Interviewer: How does a helix grip a surface where greasy side chains sit beside charges and exposed backbone? That is the problem posed by this site on a Burkholderia response regulator.

The target sequence is: MATVKLPKTYLADTFLIVDDEPEHIDWLYNFILAKSIKIDIAHNVEEAINLAGESQYRAYIIDLNIPMGNWASNLFGVNDVYEKYKGFYVLKYIRSQGNLGKNVSAYSSHYNQQIIAETKQLYCGYSSKDKVQEFKREILNIISTPIGPHEILKSTMG

The starting 87-residue minibinder is: MSISEEIDEIEKELDEVNKQYQEAKAKGDKKEMRKLRKKVKRVFKKYNKTVRKAIRDKDLKATKRLPIIGFKFIFLVADMRIDEQLQ

In silico complex, binder last:
């Protein structure tokens, strides 16, 4: 899972989007592509962690309601919010790798205080799928924020 | 020592470091927090050695347990990095 790696390649023109049903968010893809930004897609926690471990993305847009992938054989004994919203595992991983910018955002069709509290603790944005204009505004804020390869991802713990 | 015993020891050490870290954070004891960051690196080296041993020996039970420990490391290290850079 966690490995010692050489410095990651910075994909300055690419967002990582994580969603197990990407066909349901075509508007998000179209919106981002219209800004001349490329997209890599992961469909579960395992794929997302593998991709985020190999490269540094310009931004990370993470659906909270995704499966674990091949790691689904056992629960990891984490609190209820991670059990319900496995996308938080990806957010936690991204932060553990030293990706500390304001370019990490979660989204969900669910709306509750547990999600809000945890995204705040991780310093991540949060958007509701039902509030498309607010979600677009979050994406535009991320695009307008300079994020460069100067985020330090030297010898990480993982 | 068996791989199972190594995993037990690593998990115990990691849980202790995590507990101590959260206590130091609550007190604002930045010296202790910094010391514990170094300690987690040492425990992580033990973890990586055990992972390589489990792969080499094809220990299927260990390969099911080790990812769980890996997430415990991810959780603690994320807290440490957030506290160091974003607090």

Designer: The binder lays its third helix across the site. All structures and binding outcomes here are computed rather than measured.

Interviewer: The opening mutation is R81N. Binder Arg81 touches target Gly98 and hydrogen-bonds to the Ser96 backbone. What happens?

Designer: The calculation strongly favors it, making it the incumbent, the design to beat. Asn81 bonds to the backbones of both target Arg95 and Ser96 and touches Leu100. Its short amide probably suits that backbone better.

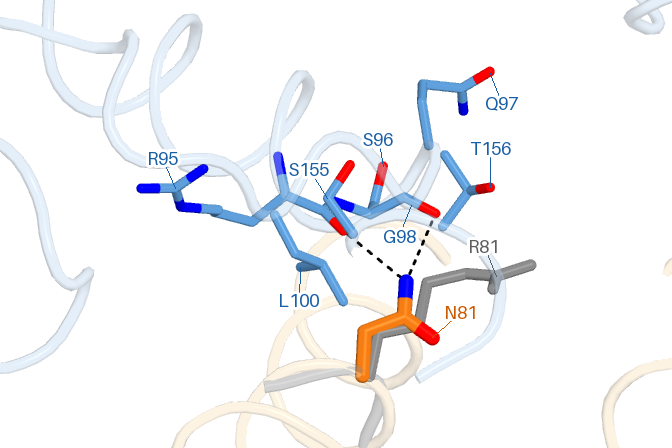
R81N, with the old side chain gray, the new one orange, and target residues including Arg95, Ser96 and Leu100 blue. The close-ups each come from a single predicted structure, whose polar contacts are dashed; only those that persist from model to model count as bonds in the text.

Interviewer: What about I82W+Q85S? Binder Ile82 rests against target Arg95, Leu122 and Tyr123, and binder Gln85 against target Leu100.

Designer: The pair is strongly disfavored, and no reliable complex emerges. Tryptophan may be too bulky or serine too short; their effects are not separated.

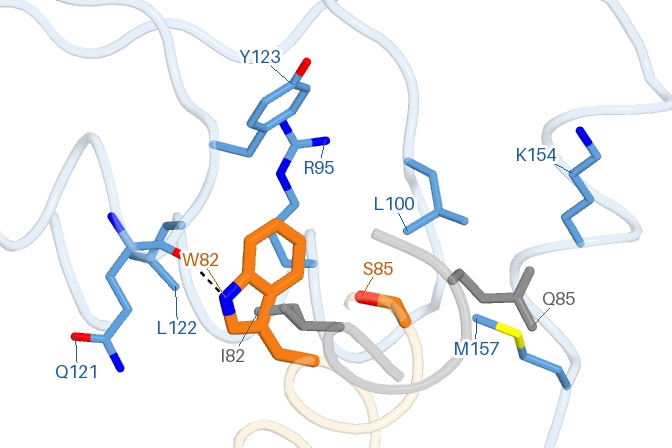
I82W+Q85S near target Arg95, Leu100, Leu122 and Tyr123.

Interviewer: And V77R, where the binder's valine touches target Ser96?

Designer: It is predicted to impair binding. Arginine still reaches Ser96, but binder Leu86 loses target Leu100. The local contacts offer no clear explanation.

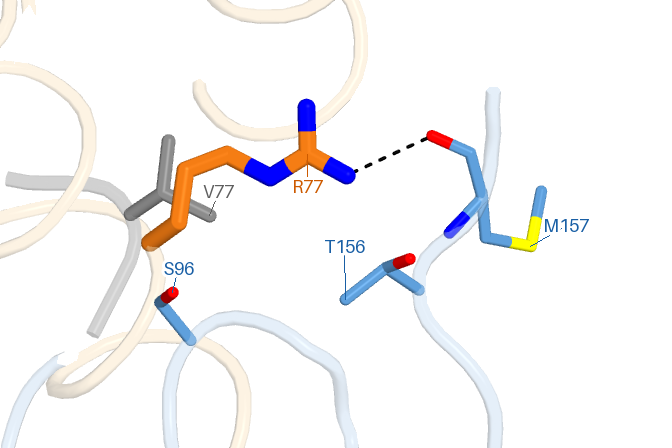
V77R beside target Ser96, Thr156 and Met157.

Interviewer: Q87V changes the binder's terminal residue, whose backbone hydrogen-bonds to target Tyr123.

Designer: That is strongly disfavored, leaving the binder's placement uncertain. Valine has the same backbone groups, so that bond alone doesn't explain it.

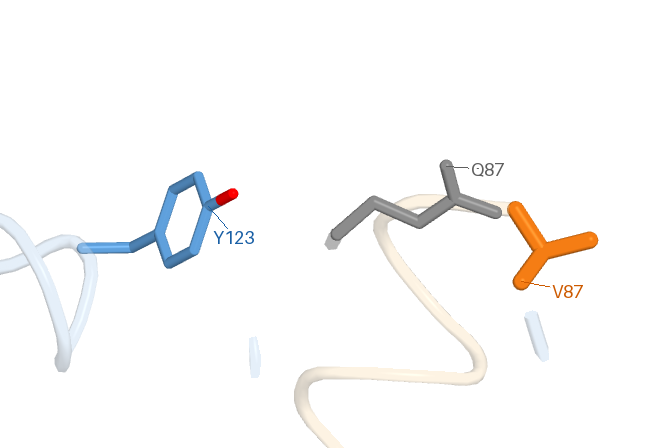
Q87V laid onto the earlier design's pose, beside target Tyr123.

Interviewer: How about F71Y+F75M? Binder Phe71 contacts target Ile49, Trp71, Phe76 and Tyr89; binder Phe75 contacts target Val78, Tyr82, Tyr89 and Lys92.

Designer: Together they are predicted to impair binding severely, with no dependable arrangement. Burying a hydroxyl or losing a flat ring could each be costly.

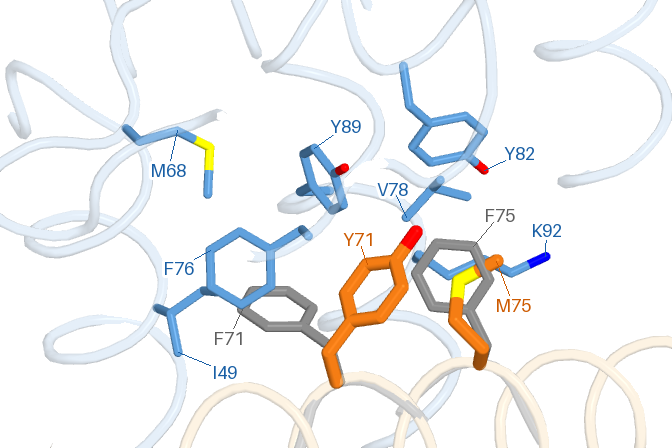
F71Y+F75M laid onto the earlier pose, among target Ile49, Phe76, Tyr82 and Tyr89.

Interviewer: And L86S? Binder Leu86 lies against target Leu100 and Tyr123, its backbone hydrogen-bonding to the latter.

Designer: The calculation disfavors it. Serine only grazes Tyr123, suggesting that this patch needs nonpolar cover.

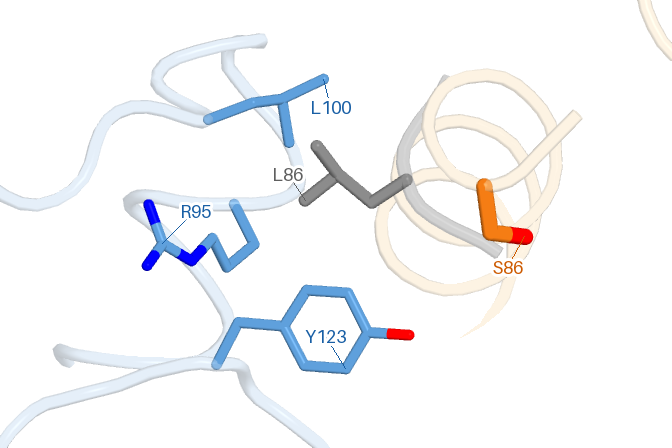
L86S near target Leu100 and Tyr123.

Interviewer: N81K replaces the binder asparagine bonded to the backbone of target Arg95 and Ser96.

Designer: It is strongly disfavored. Lysine touches target Leu100 but makes neither hydrogen bond, and binder Leu86 loses its Leu100 contact. The missing bonds are the likely cost.

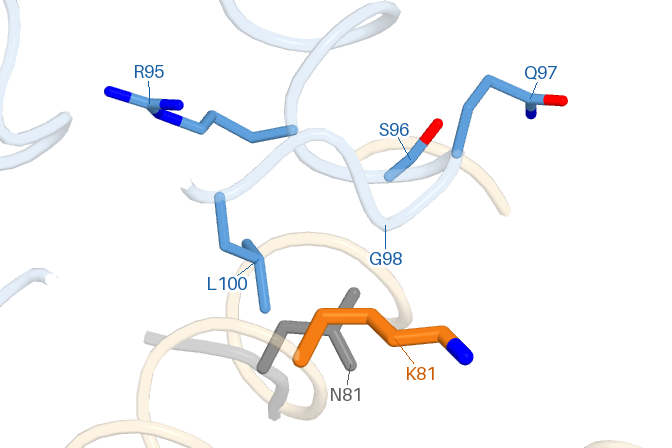
N81K beside target Arg95, Ser96 and Leu100.

Interviewer: What does F71G do, removing the binder ring that meets target Ile49, Trp71, Phe76 and Tyr89?

Designer: Predicted binding is greatly impaired, and the binder cannot be placed reliably. Glycine presumably leaves that pocket empty and may also loosen the helix.

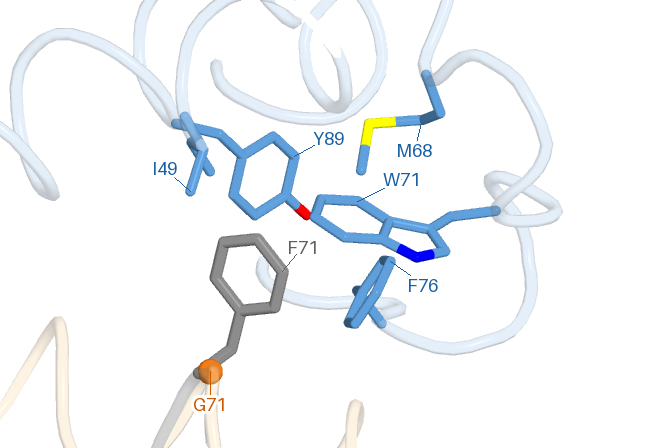
F71G laid onto the earlier pose, among target Ile49, Trp71, Phe76 and Tyr89.

Interviewer: And A78V? Binder Ala78 sits against target Lys92, Arg95 and Ser96.

Designer: This is strongly disfavored, with no trustworthy complex. There may be room for a methyl group but not a branched side chain.

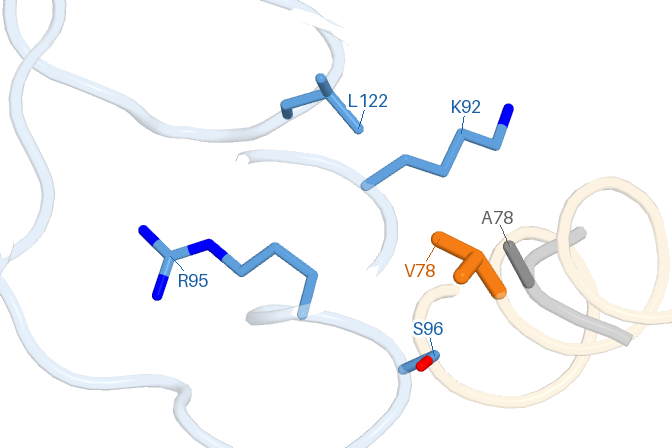
A78V near target Lys92, Arg95 and Ser96.

Interviewer: F71M+I74V changes the binder ring among the target's aromatics, plus binder Ile74, which touches target Lys92, Tyr93 and Ser96.

Designer: The combination is disfavored. Val74 keeps those partners, but Met71 retains only target Tyr89, and binder Leu86 loses target Leu100. Thinner packing at binder position 71 is a plausible cause, though this round doesn't isolate it.

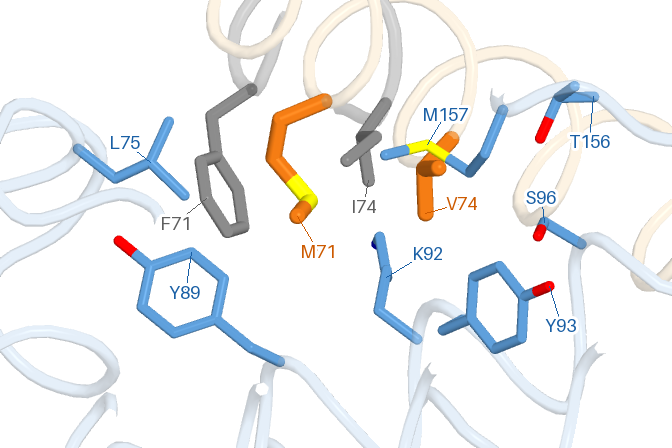
F71M+I74V beside target Tyr89, Lys92, Tyr93 and Ser96.

Interviewer: What about A78F, at the binder alanine facing target Lys92, Arg95 and Ser96?

Designer: The calculation strongly disfavors it and gives no convincing placement. As with valine, crowding seems likely.

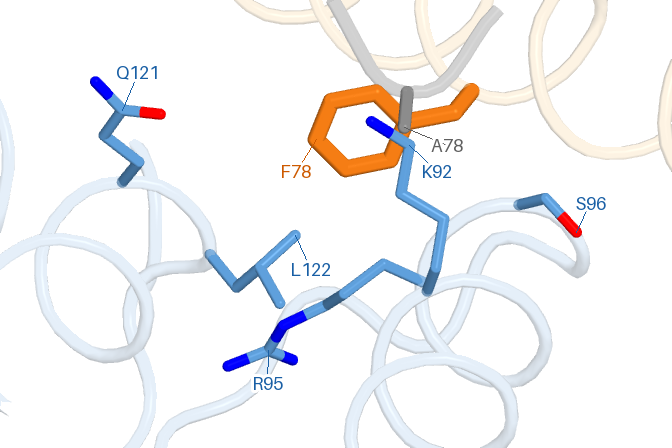
A78F near target Lys92, Arg95, Ser96 and Leu122.

Interviewer: And G70F? Binder Gly70 has no consistent target contact.

Designer: It is predicted to improve binding and joins R81N in the incumbent. Phe70 reaches target Ala2, Val4 and Tyr93, while binder Arg37 gains target Thr156. The ring probably covers unused nonpolar surface, and replacing glycine may steady the helix.

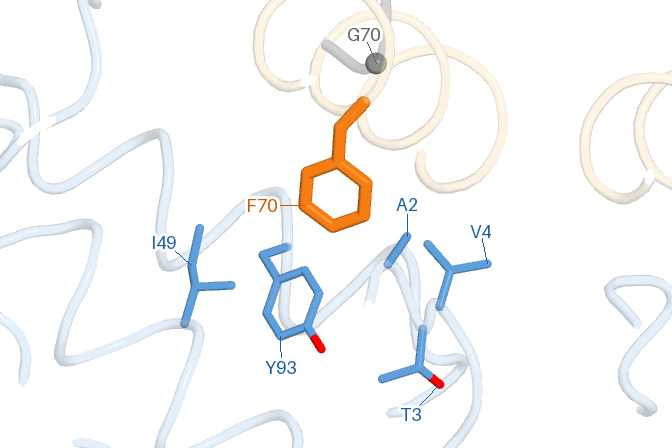
G70F beside target Ala2, Val4 and Tyr93.

Interviewer: In P67L+I68L, binder Pro67 starts against target Trp71, while binder Ile68 just brushes target Leu75.

Designer: The pair is favored, and both mutations carry forward. Leu67 keeps target Trp71, and Leu68 meets target Phe76. Binder Phe70 gains target Ile49 and Met157, though binder Val40 loses Met157. Better packing or a more regular helix could contribute; neither mutation earns separate credit.

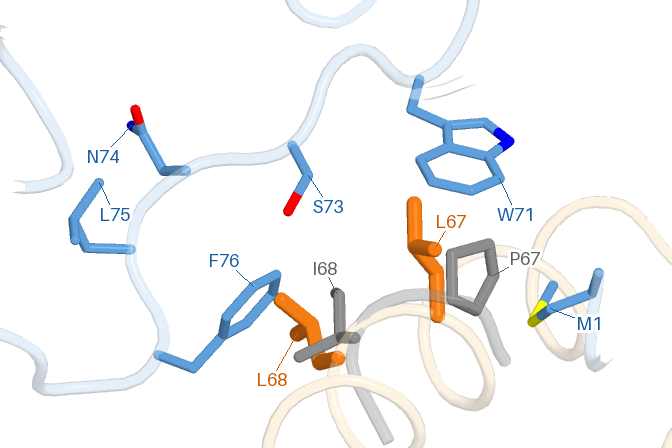
P67L+I68L near target Trp71, Leu75 and Phe76.

Interviewer: What of F44Q, on the binder's second helix, where Phe44 touches target Met157?

Designer: Predicted binding is essentially unchanged, so the incumbent stays. The binder shifts, and Gln44 touches target Val4 and hydrogen-bonds to its backbone, while binder Phe70 and Val77 lose Met157. Gains and losses may cancel.

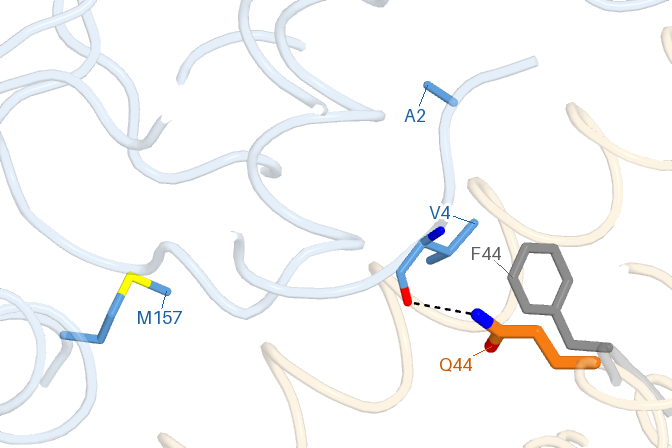
F44Q beside target Ala2, Val4 and Met157.

Interviewer: And F71E? Binder Phe71 now contacts target Ile49, Met68, Trp71, Phe76 and Tyr89.

Designer: It is strongly disfavored. Glutamate keeps target Phe76 and Tyr89 and bonds to the Gly77 backbone, while binder Gln85 bonds to target Leu100's backbone. Those bonds apparently cannot repay lost packing and a charge in greasy surroundings.

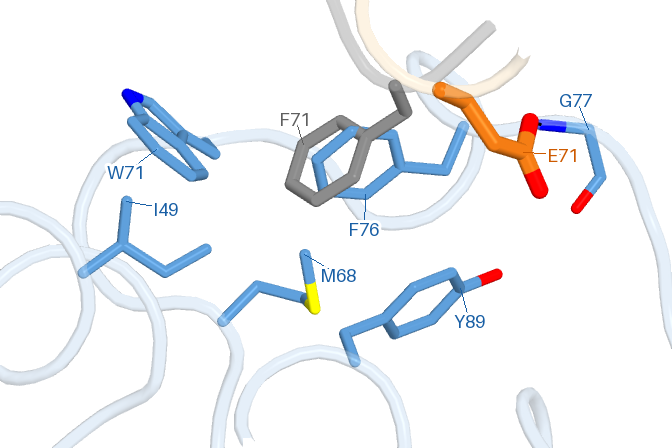
F71E among target Ile49, Phe76, Gly77 and Tyr89.

Interviewer: How does L68K+V77R fare? Binder Leu68 touches target Phe76, and binder Val77 touches target Ser96 and Met157.

Designer: The calculation is about neutral, and neither is kept. Lys68 skims target Leu75 and Phe76; Arg77 retains only Ser96. Binder Leu67 gains target Leu75, but binder Phe44 and Phe70 lose Met157, and Phe70 also loses target Ile49. The contacts don't explain why these losses are tolerated.

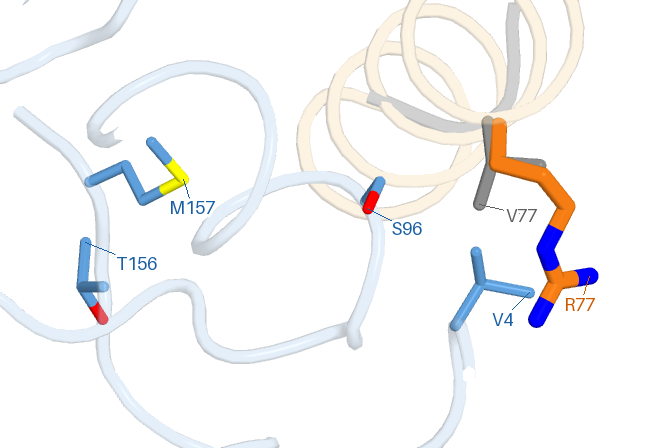
V77R near target Val4, Ser96 and Met157.

Interviewer: And T50V, at a second-helix binder threonine with no lasting target contact?

Designer: Predicted binding hardly changes, and the incumbent stands. Valine finds no steady partner either, probably because it lies away from the interface.

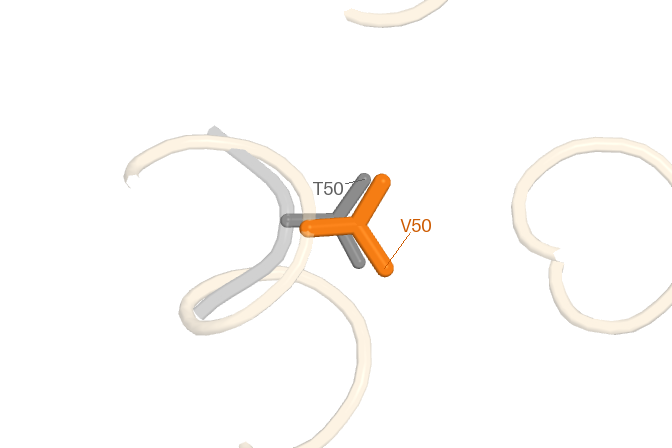
T50V, with no target residue close enough to draw.

Interviewer: What does A78V do on this incumbent, where the alanine still meets target Lys92, Arg95 and Ser96?

Designer: Again it is predicted to impair binding greatly. Valine keeps those neighbors, but binder Asp79 loses its salt bridge to target Lys92. Binder Phe70 trades target Ile49 and Met157 for Val4, and binder Gln85 gains target Leu153. The extra bulk may nudge the helix out of place.

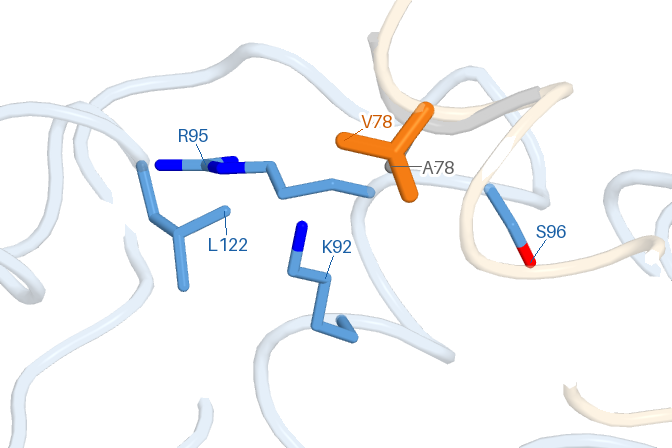
A78V beside target Lys92, Arg95, Ser96 and Leu122.

Interviewer: Which design comes out best overall?

Designer: The one carrying R81N+G70F+P67L+I68L, strongly favored over the start and with a confidently predicted interface.

Its sequence is: MSISEEIDEIEKELDEVNKQYQEAKAKGDKKEMRKLRKKVKRVFKKYNKTVRKAIRDKDLKATKRLLLIFFKFIFLVADMNIDEQLQ

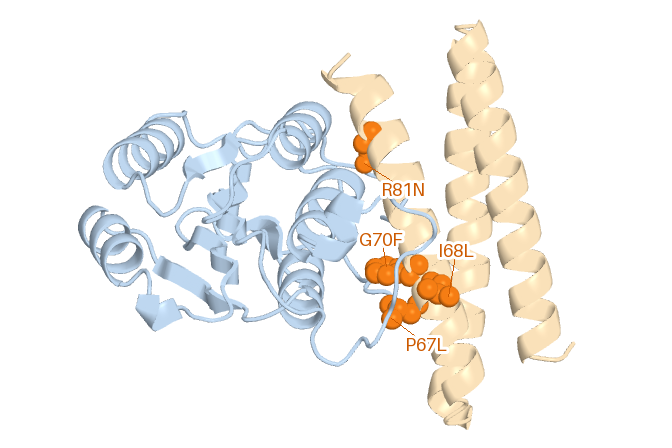
The whole final complex, with the target pale blue, the binder pale orange and side chains that differ from the start as orange spheres.

Interviewer: So what does this target want from a binder?

Designer: The predictions favor a largely nonpolar helix face with a few well-placed polar groups. On the binder, that means Phe71 among the target's aromatics, Phe70 reaching target Tyr93, and leucines at 67 and 68, favored as a pair. Binder Ile74, Phe75, Val77, Ile82 and Leu86 continue that face, though several change only in combination. Binder position 78 suits a small alanine, Asp79 pairs with target Lys92, and position 81 suits a short amide that bonds to target backbone.

They argue against bulk at binder position 78, losing the ring or adding charge at 71, long cationic side chains at 81, serine at 86 and, for unclear reasons, valine at 87.